The target was an alphaproteobacterial protein containing a DUF2794 domain.

Target sequence: MSERFDSKKGDVFPFSPTRSPGRPVPIVSFDRRELALILNVYGRKVAAGEWRDYALDFGRERAMFSIYQRTSERPLFVVEKNPKLARRQGQYMVLGSDGRVLKRGHELSSVLRILDPQLHVVR

Starting sequence of the 94-residue minibinder: SNEYEVPPGVLLTDDIEVTIEDKYGSTHTIRSNRVILRSSGENFNPAHVEEGIDLLRAALQPATAAEAVAKMKKINPDVARKFAKKIREKIAEQ

Structure prediction before any mutation:
Amino acid sequence: MSERFDSKKGDVFPFSPTRSPGRPVPIVSFDRRELALILNVYGRKVAAGEWRDYALDFGRERAMFSIYQRTSERPLFVVEKNPKLARRQGQYMVLGSDGRVLKRGHELSSVLRILDPQLHVVR
Amino acid sequence: SNEYEVPPGVLLTDDIEVTIEDKYGSTHTIRSNRVILRSSGENFNPAHVEEGIDLLRAALQPATAAEAVAKMKKINPDVARKFAKKIREKIAEQ
Repeated sequence: MSERFDSKKGDVFPFSPTRSPGRPVPIVSFDRRELALILNVYGRKVAAGEWRDYALDFGRERAMFSIYQRTSERPLFVVEKNPKLARRQGQYMVLGSDGRVLKRGHELSSVLRILDPQLHVVR
Repeated sequence: SNEYEVPPGVLLTDDIEVTIEDKYGSTHTIRSNRVILRSSGENFNPAHVEEGIDLLRAALQPATAAEAVAKMKKINPDVARKFAKKIREKIAEQ
């Protein structure tokens, strides 16, 4: 029976410390330049009161930046990077609250403009 | 005794989920493949978010909690201390 956690003791045993941990699986993430672009948009929208919460999810096939009013609700938007699509329609996309792709492309800045048409207007 | 100590064989997996609040009031929930950071409009600061992301990357990349604590300590010792404490508490609850 669960006591707050579904895990019991499979991952922690005294004799396990003498073995190497399992090799980390490759994880897709946003690099520093990609994060800077996303956070530039996010910061303006938060300052304008349009967005409030976000979540990052790094996984084996994709990285996601999910945008919320509150994390207890459905995301307003998701910014996704999927490197397997880099040679096809592009590795970056923005999803809407219903999970539909609103914009996809090879350049993150271009894809982000669907969320913030003023992205390239720098002063 | 040592505020940063965690059992050396503790693996970071989906069945360990830790929530900590940093000194800027942002909440970090750390699992093997999911991180939630929250901020208000008045408290949003991209430098604090970038530090939070560095801390979460430090927690996600290593296979063990001990390695994660060591990396986090170099970024923000207070967060590393809170993370180690939460890991010890989670282990004690099992």

The site on the target comprised a helix (Arg32 to Val46), a strand (Arg52 to Gly59) and neighboring loops. All structures and binding effects described here were inferred by computation, not observed. Each mutant was made from the best binder so far, the parent sequence, and replaced it only if predicted to bind better.

## Mutant 1: F44G and R57D

Binder Phe44 rested against target Tyr42 and Gly43, while binder Arg57 hydrogen-bonded to the backbone of target Phe30. Together, F44G and R57D seemed to diminish predicted affinity. The mutant could not be placed reliably, and either lost side chain might have been responsible.

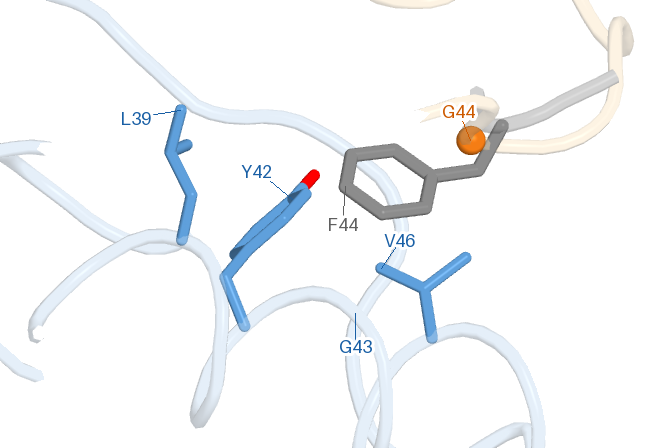
F44G near target Tyr42 and Gly43, with the old side chain gray, the new residue orange and target residues blue. In every panel, a dashed line is a polar contact in that particular model; the text counts only contacts that most of the models share.

## Mutant 2: V35M and F44H

Binder Val35 grazed target Leu56, and binder Phe44 lay on the target helix. When V35M and F44H were introduced, computed affinity fell. No dependable binding geometry emerged; histidine may have been too polar, or methionine too long.

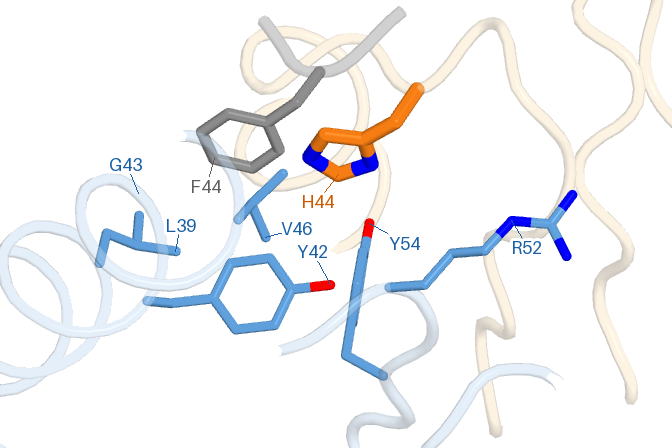
F44H near target Leu39, Tyr42 and Gly43.

## Mutant 3: R38Y and E93I

Binder Arg38 brushed target Asp53 and Thr71, whereas binder Glu93 made no lasting contact. With R38Y and E93I, the modelled binder held the target less firmly. Its placement was uncertain, leaving the loss unexplained.

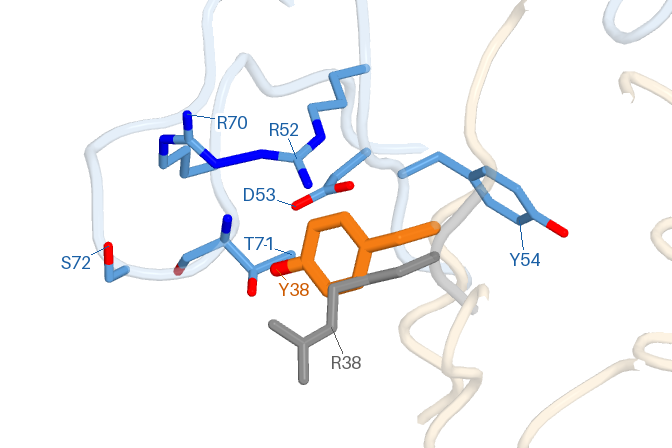
R38Y near target Asp53 and Thr71.

## Mutant 4: S39G

Ser39, in the binder's third strand, scarcely touched target Asp53 and Tyr54. Engineering in S39G gave the target a far tighter predicted partner, which became the parent sequence. The binder shifted, its Gly39 forming a backbone-to-backbone hydrogen bond with target Tyr54 and its Gly41 backbone bonding to target Tyr42. Removing the side chain probably let the strands draw together.

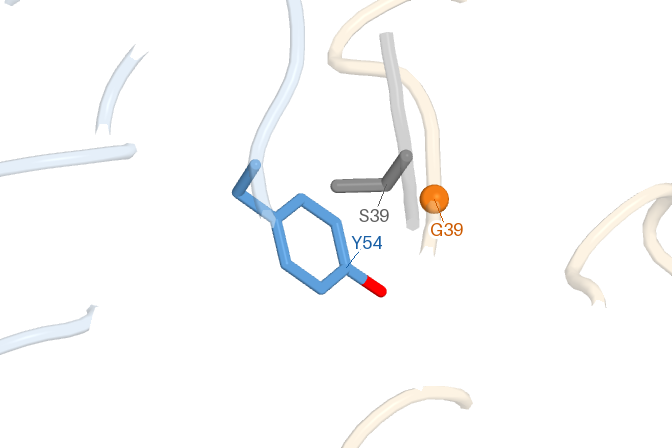
S39G beside target Tyr54.

## Mutant 5: P8R and L11V

Binder Pro8 had no steady partner, and binder Leu11 touched target Pro21. P8R and L11V appeared to leave computed affinity intact. The valine met target Ser20 instead and the arginine remained free, suggesting a tolerant loop.

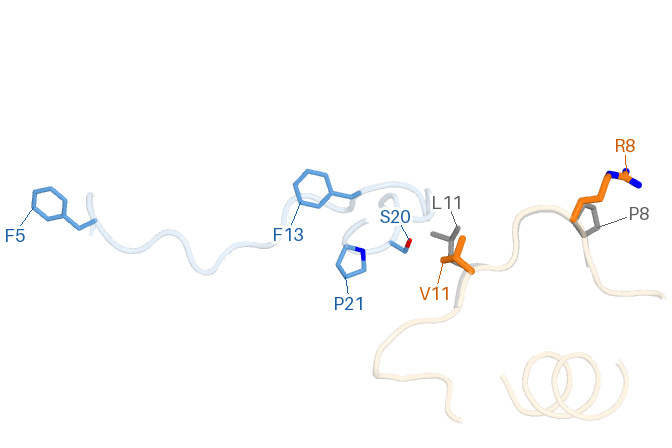
L11V and P8R with target Phe5, Phe13, Ser20 and Pro21.

## Mutant 6: G9I and L37V

Binder Gly9 made no stable contact, but binder Leu37 packed against target Tyr54 and Leu56, pairing backbones with the latter. When G9I and L37V went in, predicted affinity fell. Valine kept the backbone bond but lost the packing, and binder Leu60 left target Ile27. Since the isoleucine stayed unengaged, shortening residue 37 was the likelier cause.

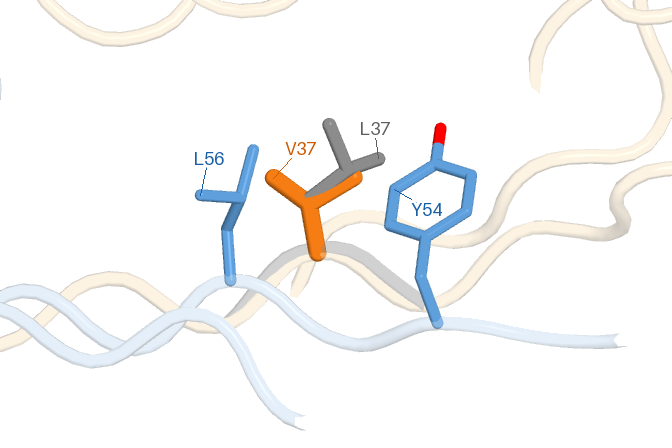
L37V beside target Tyr54 and Leu56.

## Mutant 7: P46D and L60Y

In the binder's first helix, Pro46 touched target Leu39, and Leu60 touched target Ile27. With P46D and L60Y, the binder was predicted to hold on far less firmly. No reliable complex resulted. A charge beside a nonpolar surface, an oversized ring, or both could have been responsible.

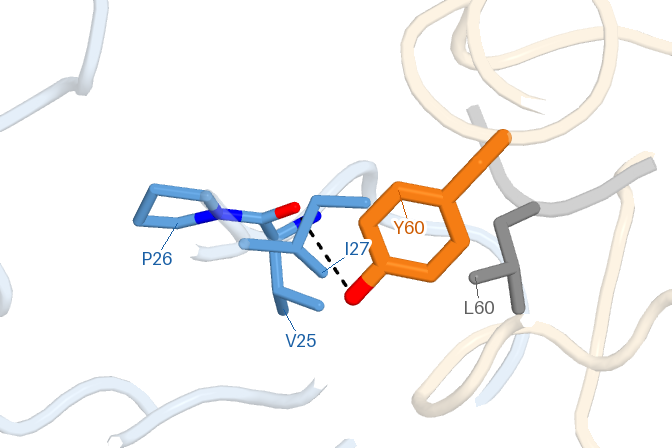
L60Y near target Val25, Pro26 and Ile27.

## Mutant 8: I53A and P62S

Binder Ile53 contacted target Leu35, Leu56 and Phe58, while binder Pro62 had no regular partner. Once I53A and P62S were engineered in, the target had a much tighter computed partner, and both were kept. The binder repositioned, with Ala53 and its own Leu56 on target Phe58. Binder Leu56 also reached target Leu56, and binder Arg57 reached target Ser29. The serine made no steady contact, so the likelier explanation was that alanine let the helix seat better.

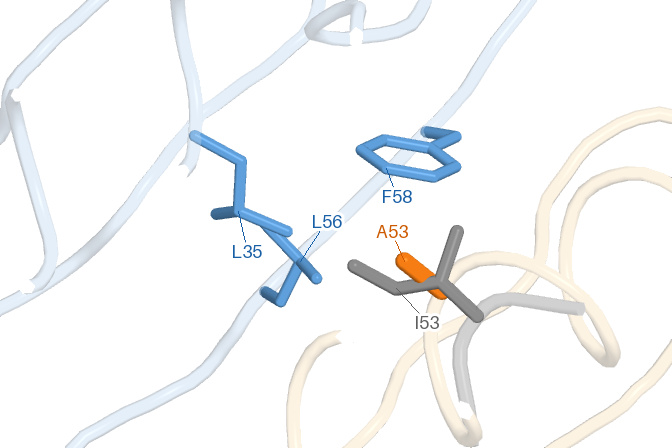
I53A among target Leu35, Leu56 and Phe58.

## Mutant 9: S40Y and G41Q

Binder Ser40 hydrogen-bonded to target Asp53, and the binder's Gly41 backbone to target Tyr42 and Arg52. S40Y and G41Q seemed to diminish modelled affinity. In the shifted complex, the new side chains leaned on target Asp53 and Arg52, but of those bonds only the link to Arg52 survived. Packing apparently could not compensate.

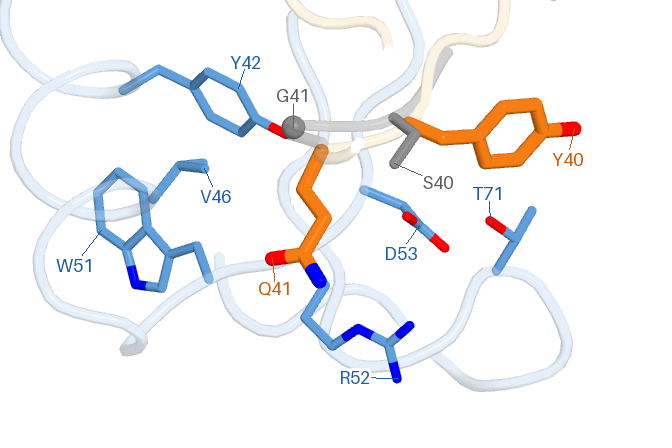
G41Q and S40Y near target Tyr42, Arg52 and Asp53.

## Mutant 10: S32G and V35A

Binder Ser32 lacked a steady contact; binder Val35 packed against target Phe58 and paired with its backbone. When S32G and V35A were introduced, predicted affinity rose, and both joined the parent sequence. Alanine kept only the backbone bond. As the binder moved, its Gly32 backbone bonded to target Arg23 and its Asn33 met target Ile27, although its Arg34 stopped packing against target Asp57. Either smaller residue may have eased the fit.

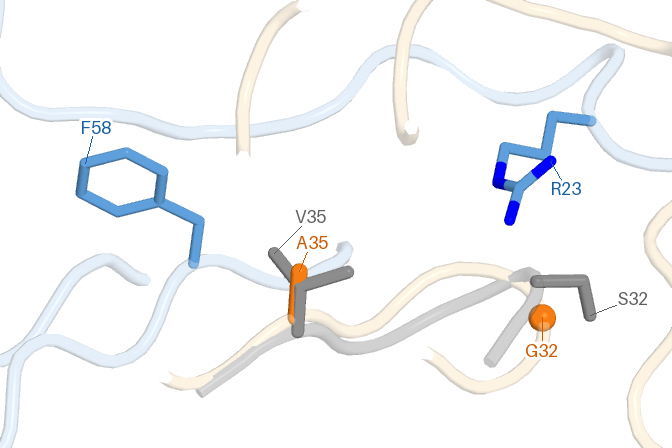
V35A and S32G with target Phe58 and Arg23.

## Mutant 11: H48D and A63D

Binder His48 was unengaged, and binder Ala63 touched target Pro21. With H48D and A63D, the modelled binder held on about as firmly. Neither aspartate found a lasting partner, suggesting that the alanine's contact was dispensable.

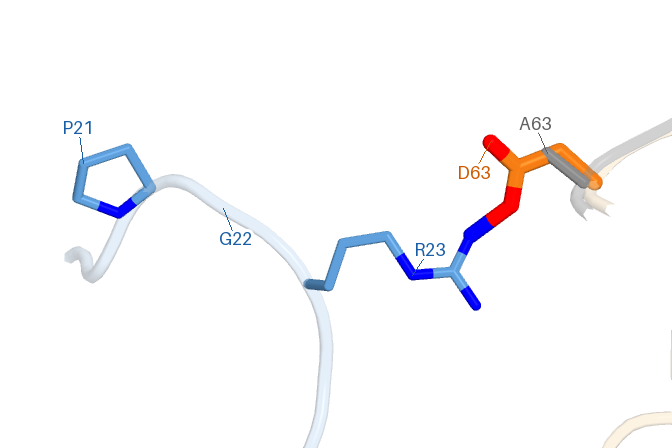
A63D near target Pro21, Gly22 and Arg23.

## Mutant 12: R57I

Binder Arg57 lay against target Ser29 and Phe58 and bonded to the target's Phe30 backbone. Engineering in R57I made the binder a far looser predicted partner. The complex shifted, and isoleucine retained only the Phe58 contact. Arginine's reach and ability to donate hydrogen bonds probably both mattered.

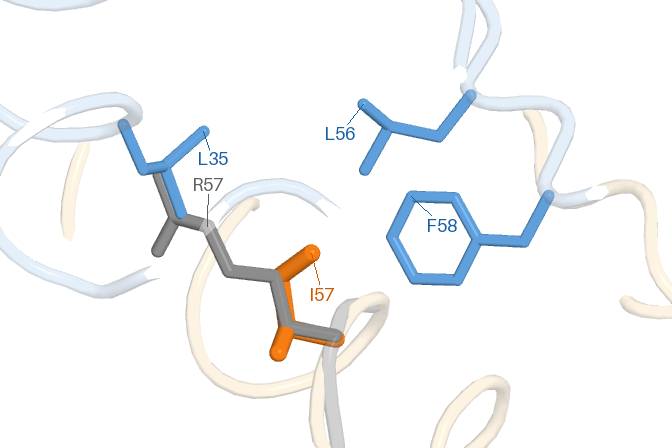
R57I near target Leu35, Leu56 and Phe58.

## Mutant 13: L12I and E42D

Binder Leu12 touched target Arg23, and binder Glu42 formed a salt bridge with target Arg52. L12I and E42D seemed to preserve computed affinity. Isoleucine lost the former contact, apparently a minor one, while aspartate kept the charge and the bridge.

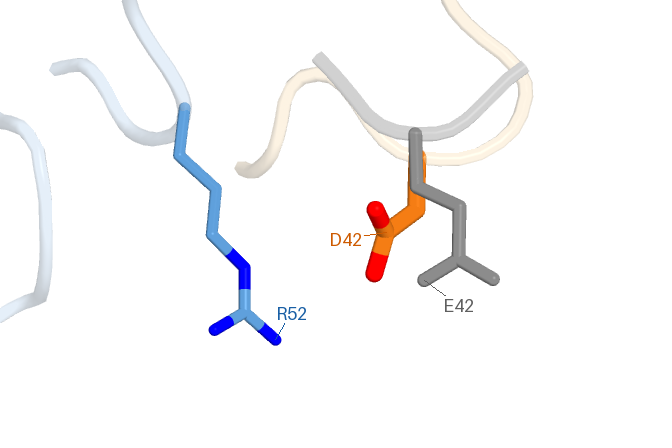
E42D beside target Arg52.

## Mutant 14: N2S and N33D

Binder Asn2 had no stable partner; binder Asn33 rested on target Ile27 and Arg60. When N2S and N33D were put in, predicted affinity held. Serine remained free, and aspartate touched target Val25 and Arg60, seemingly an even exchange.

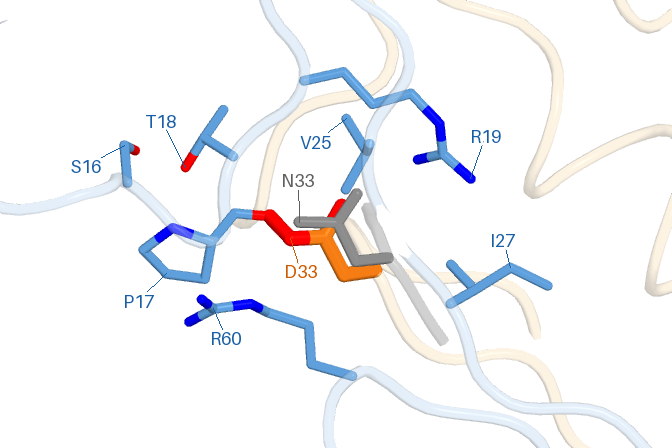
N33D near target Val25, Ile27 and Arg60.

## Mutant 15: A59Q

The backbone of binder Ala59 hydrogen-bonded to target Arg23. With A59Q, the binder was expected to hold the target about as firmly. That bond disappeared, as did the packing of binder Asn33 on target Ile27, implying that neither was essential.

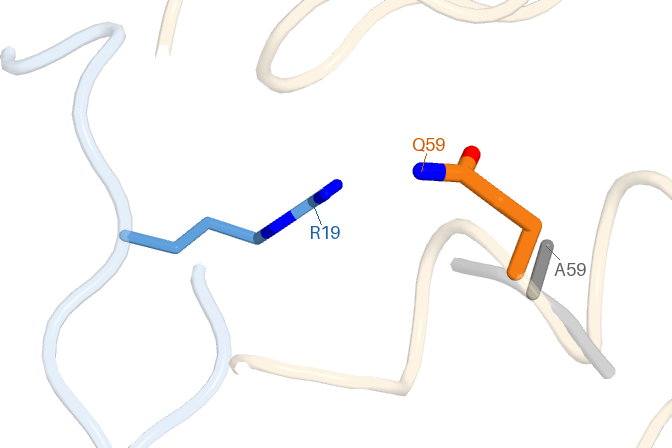
A59Q near target Arg19.

## Mutant 16: A63Y

Binder Ala63 sat against target Pro21. With A63Y engineered in, the target had an essentially unchanged predicted partner. Tyrosine only skimmed target Arg19, Ser20 and Pro21, probably burying too little surface to help.

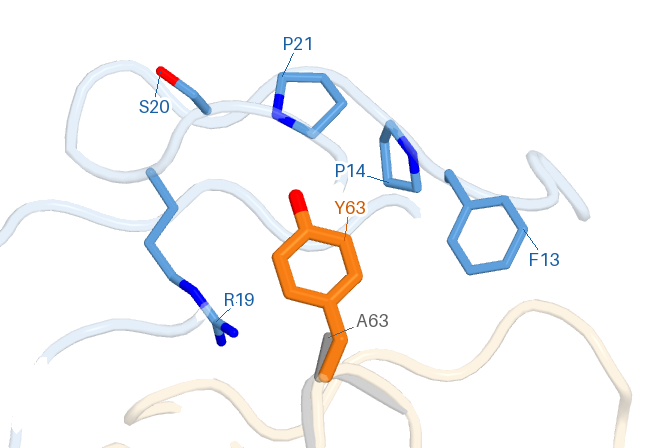
A63Y near target Arg19, Ser20 and Pro21.

## Mutant 17: R38Q

Binder Arg38 now lightly touched target Tyr54 and Ala55. R38Q appeared to leave modelled affinity intact. Glutamine made the same glancing contacts, so the positive charge seemed unnecessary.

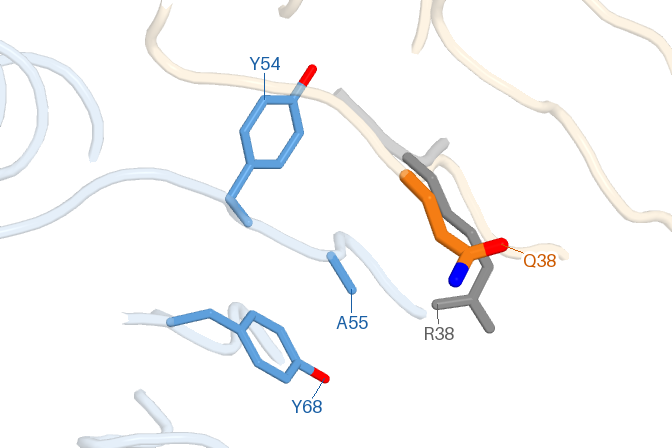
R38Q near target Tyr54, Ala55 and Tyr68.

## Mutant 18: L11E and F44V

Binder Leu11 contacted target Pro21, and binder Phe44 covered target Leu39, Tyr42 and Gly43. When L11E and F44V were introduced, computed affinity held. Glutamate made no steady contact, valine kept only target Tyr42, and binder Pro46 left target Leu39. A smaller nonpolar residue apparently sufficed at position 44, although glycine and histidine had been tried in a different parent sequence and with other substitutions.

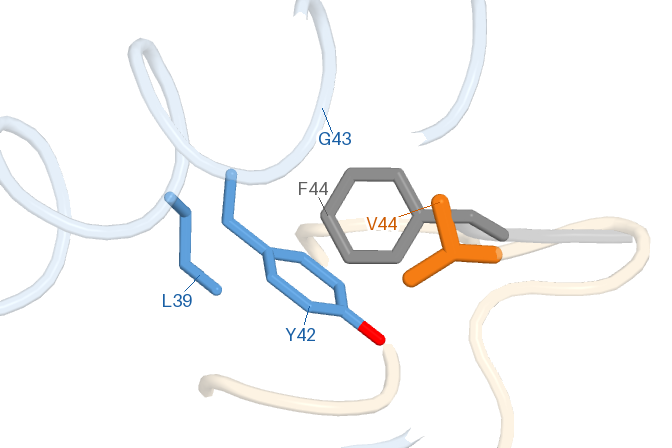
F44V beside target Leu39, Tyr42 and Gly43.

## Mutant 19: L12F and N33G

Binder Leu12 lay on target Arg23, and binder Asn33 on target Ile27 and Arg60. With L12F and N33G, the predicted grip was about as firm. Phenylalanine found no lasting partner and glycine merely brushed the target, again suggesting that these loop side chains contributed little.

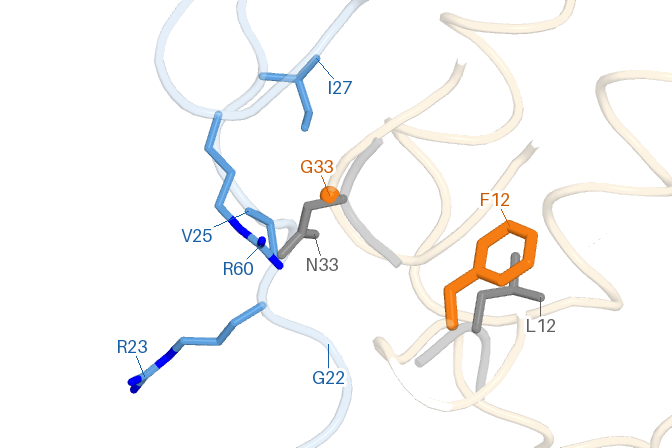
N33G and L12F near target Arg23, Ile27 and Arg60.

## What the predictions favored

The best design was mutant 10, which carried S32G, V35A, S39G, I53A and P62S. Its interface was modelled with confidence, and it was predicted to bind far better than the starting design.

Final sequence: SNEYEVPPGVLLTDDIEVTIEDKYGSTHTIRGNRAILRGSGENFNPAHVEEGADLLRAALQSATAAEAVAKMKKINPDVARKFAKKIREKIAEQ

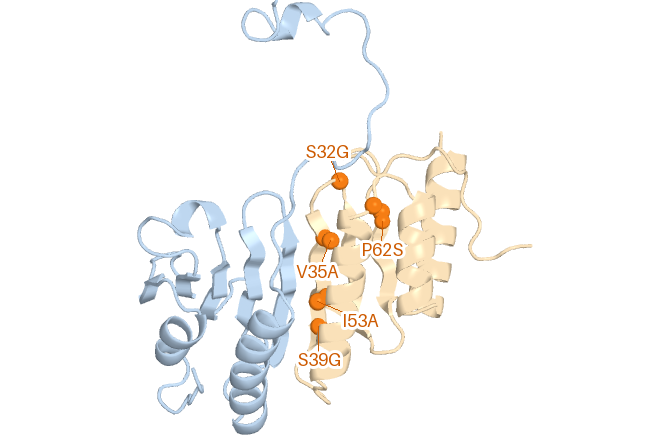
The final complex, with the target pale blue, the binder pale orange and side chains that differ from the start as orange spheres.

The predictions favored a binder strand paired closely with the target's, joining the backbones of binder residues 35, 37, 39 and 41 to target Phe58, Leu56, Tyr54 and Arg52, respectively. Glycine at 39 gave the clearest benefit. Paired substitutions also supported the binder's small Gly32, Ala35, Ser40 and Gly41, with Leu37 supplying nonpolar packing.

On the binder's helix, the predictions favored Arg57, which reached the backbone of target Phe30, and probably a small residue at 53, which allowed neighboring side chains to settle around target Phe58. Nonpolar residues appeared safest at binder positions 44, 46 and 60, whereas loop positions 11, 12, 33 and 63 tolerated varied chemistry. The changes to avoid were replacing binder Arg57 and, less certainly, shortening its Leu37, crowding positions 40 and 41, or putting polar groups against the target's nonpolar patches.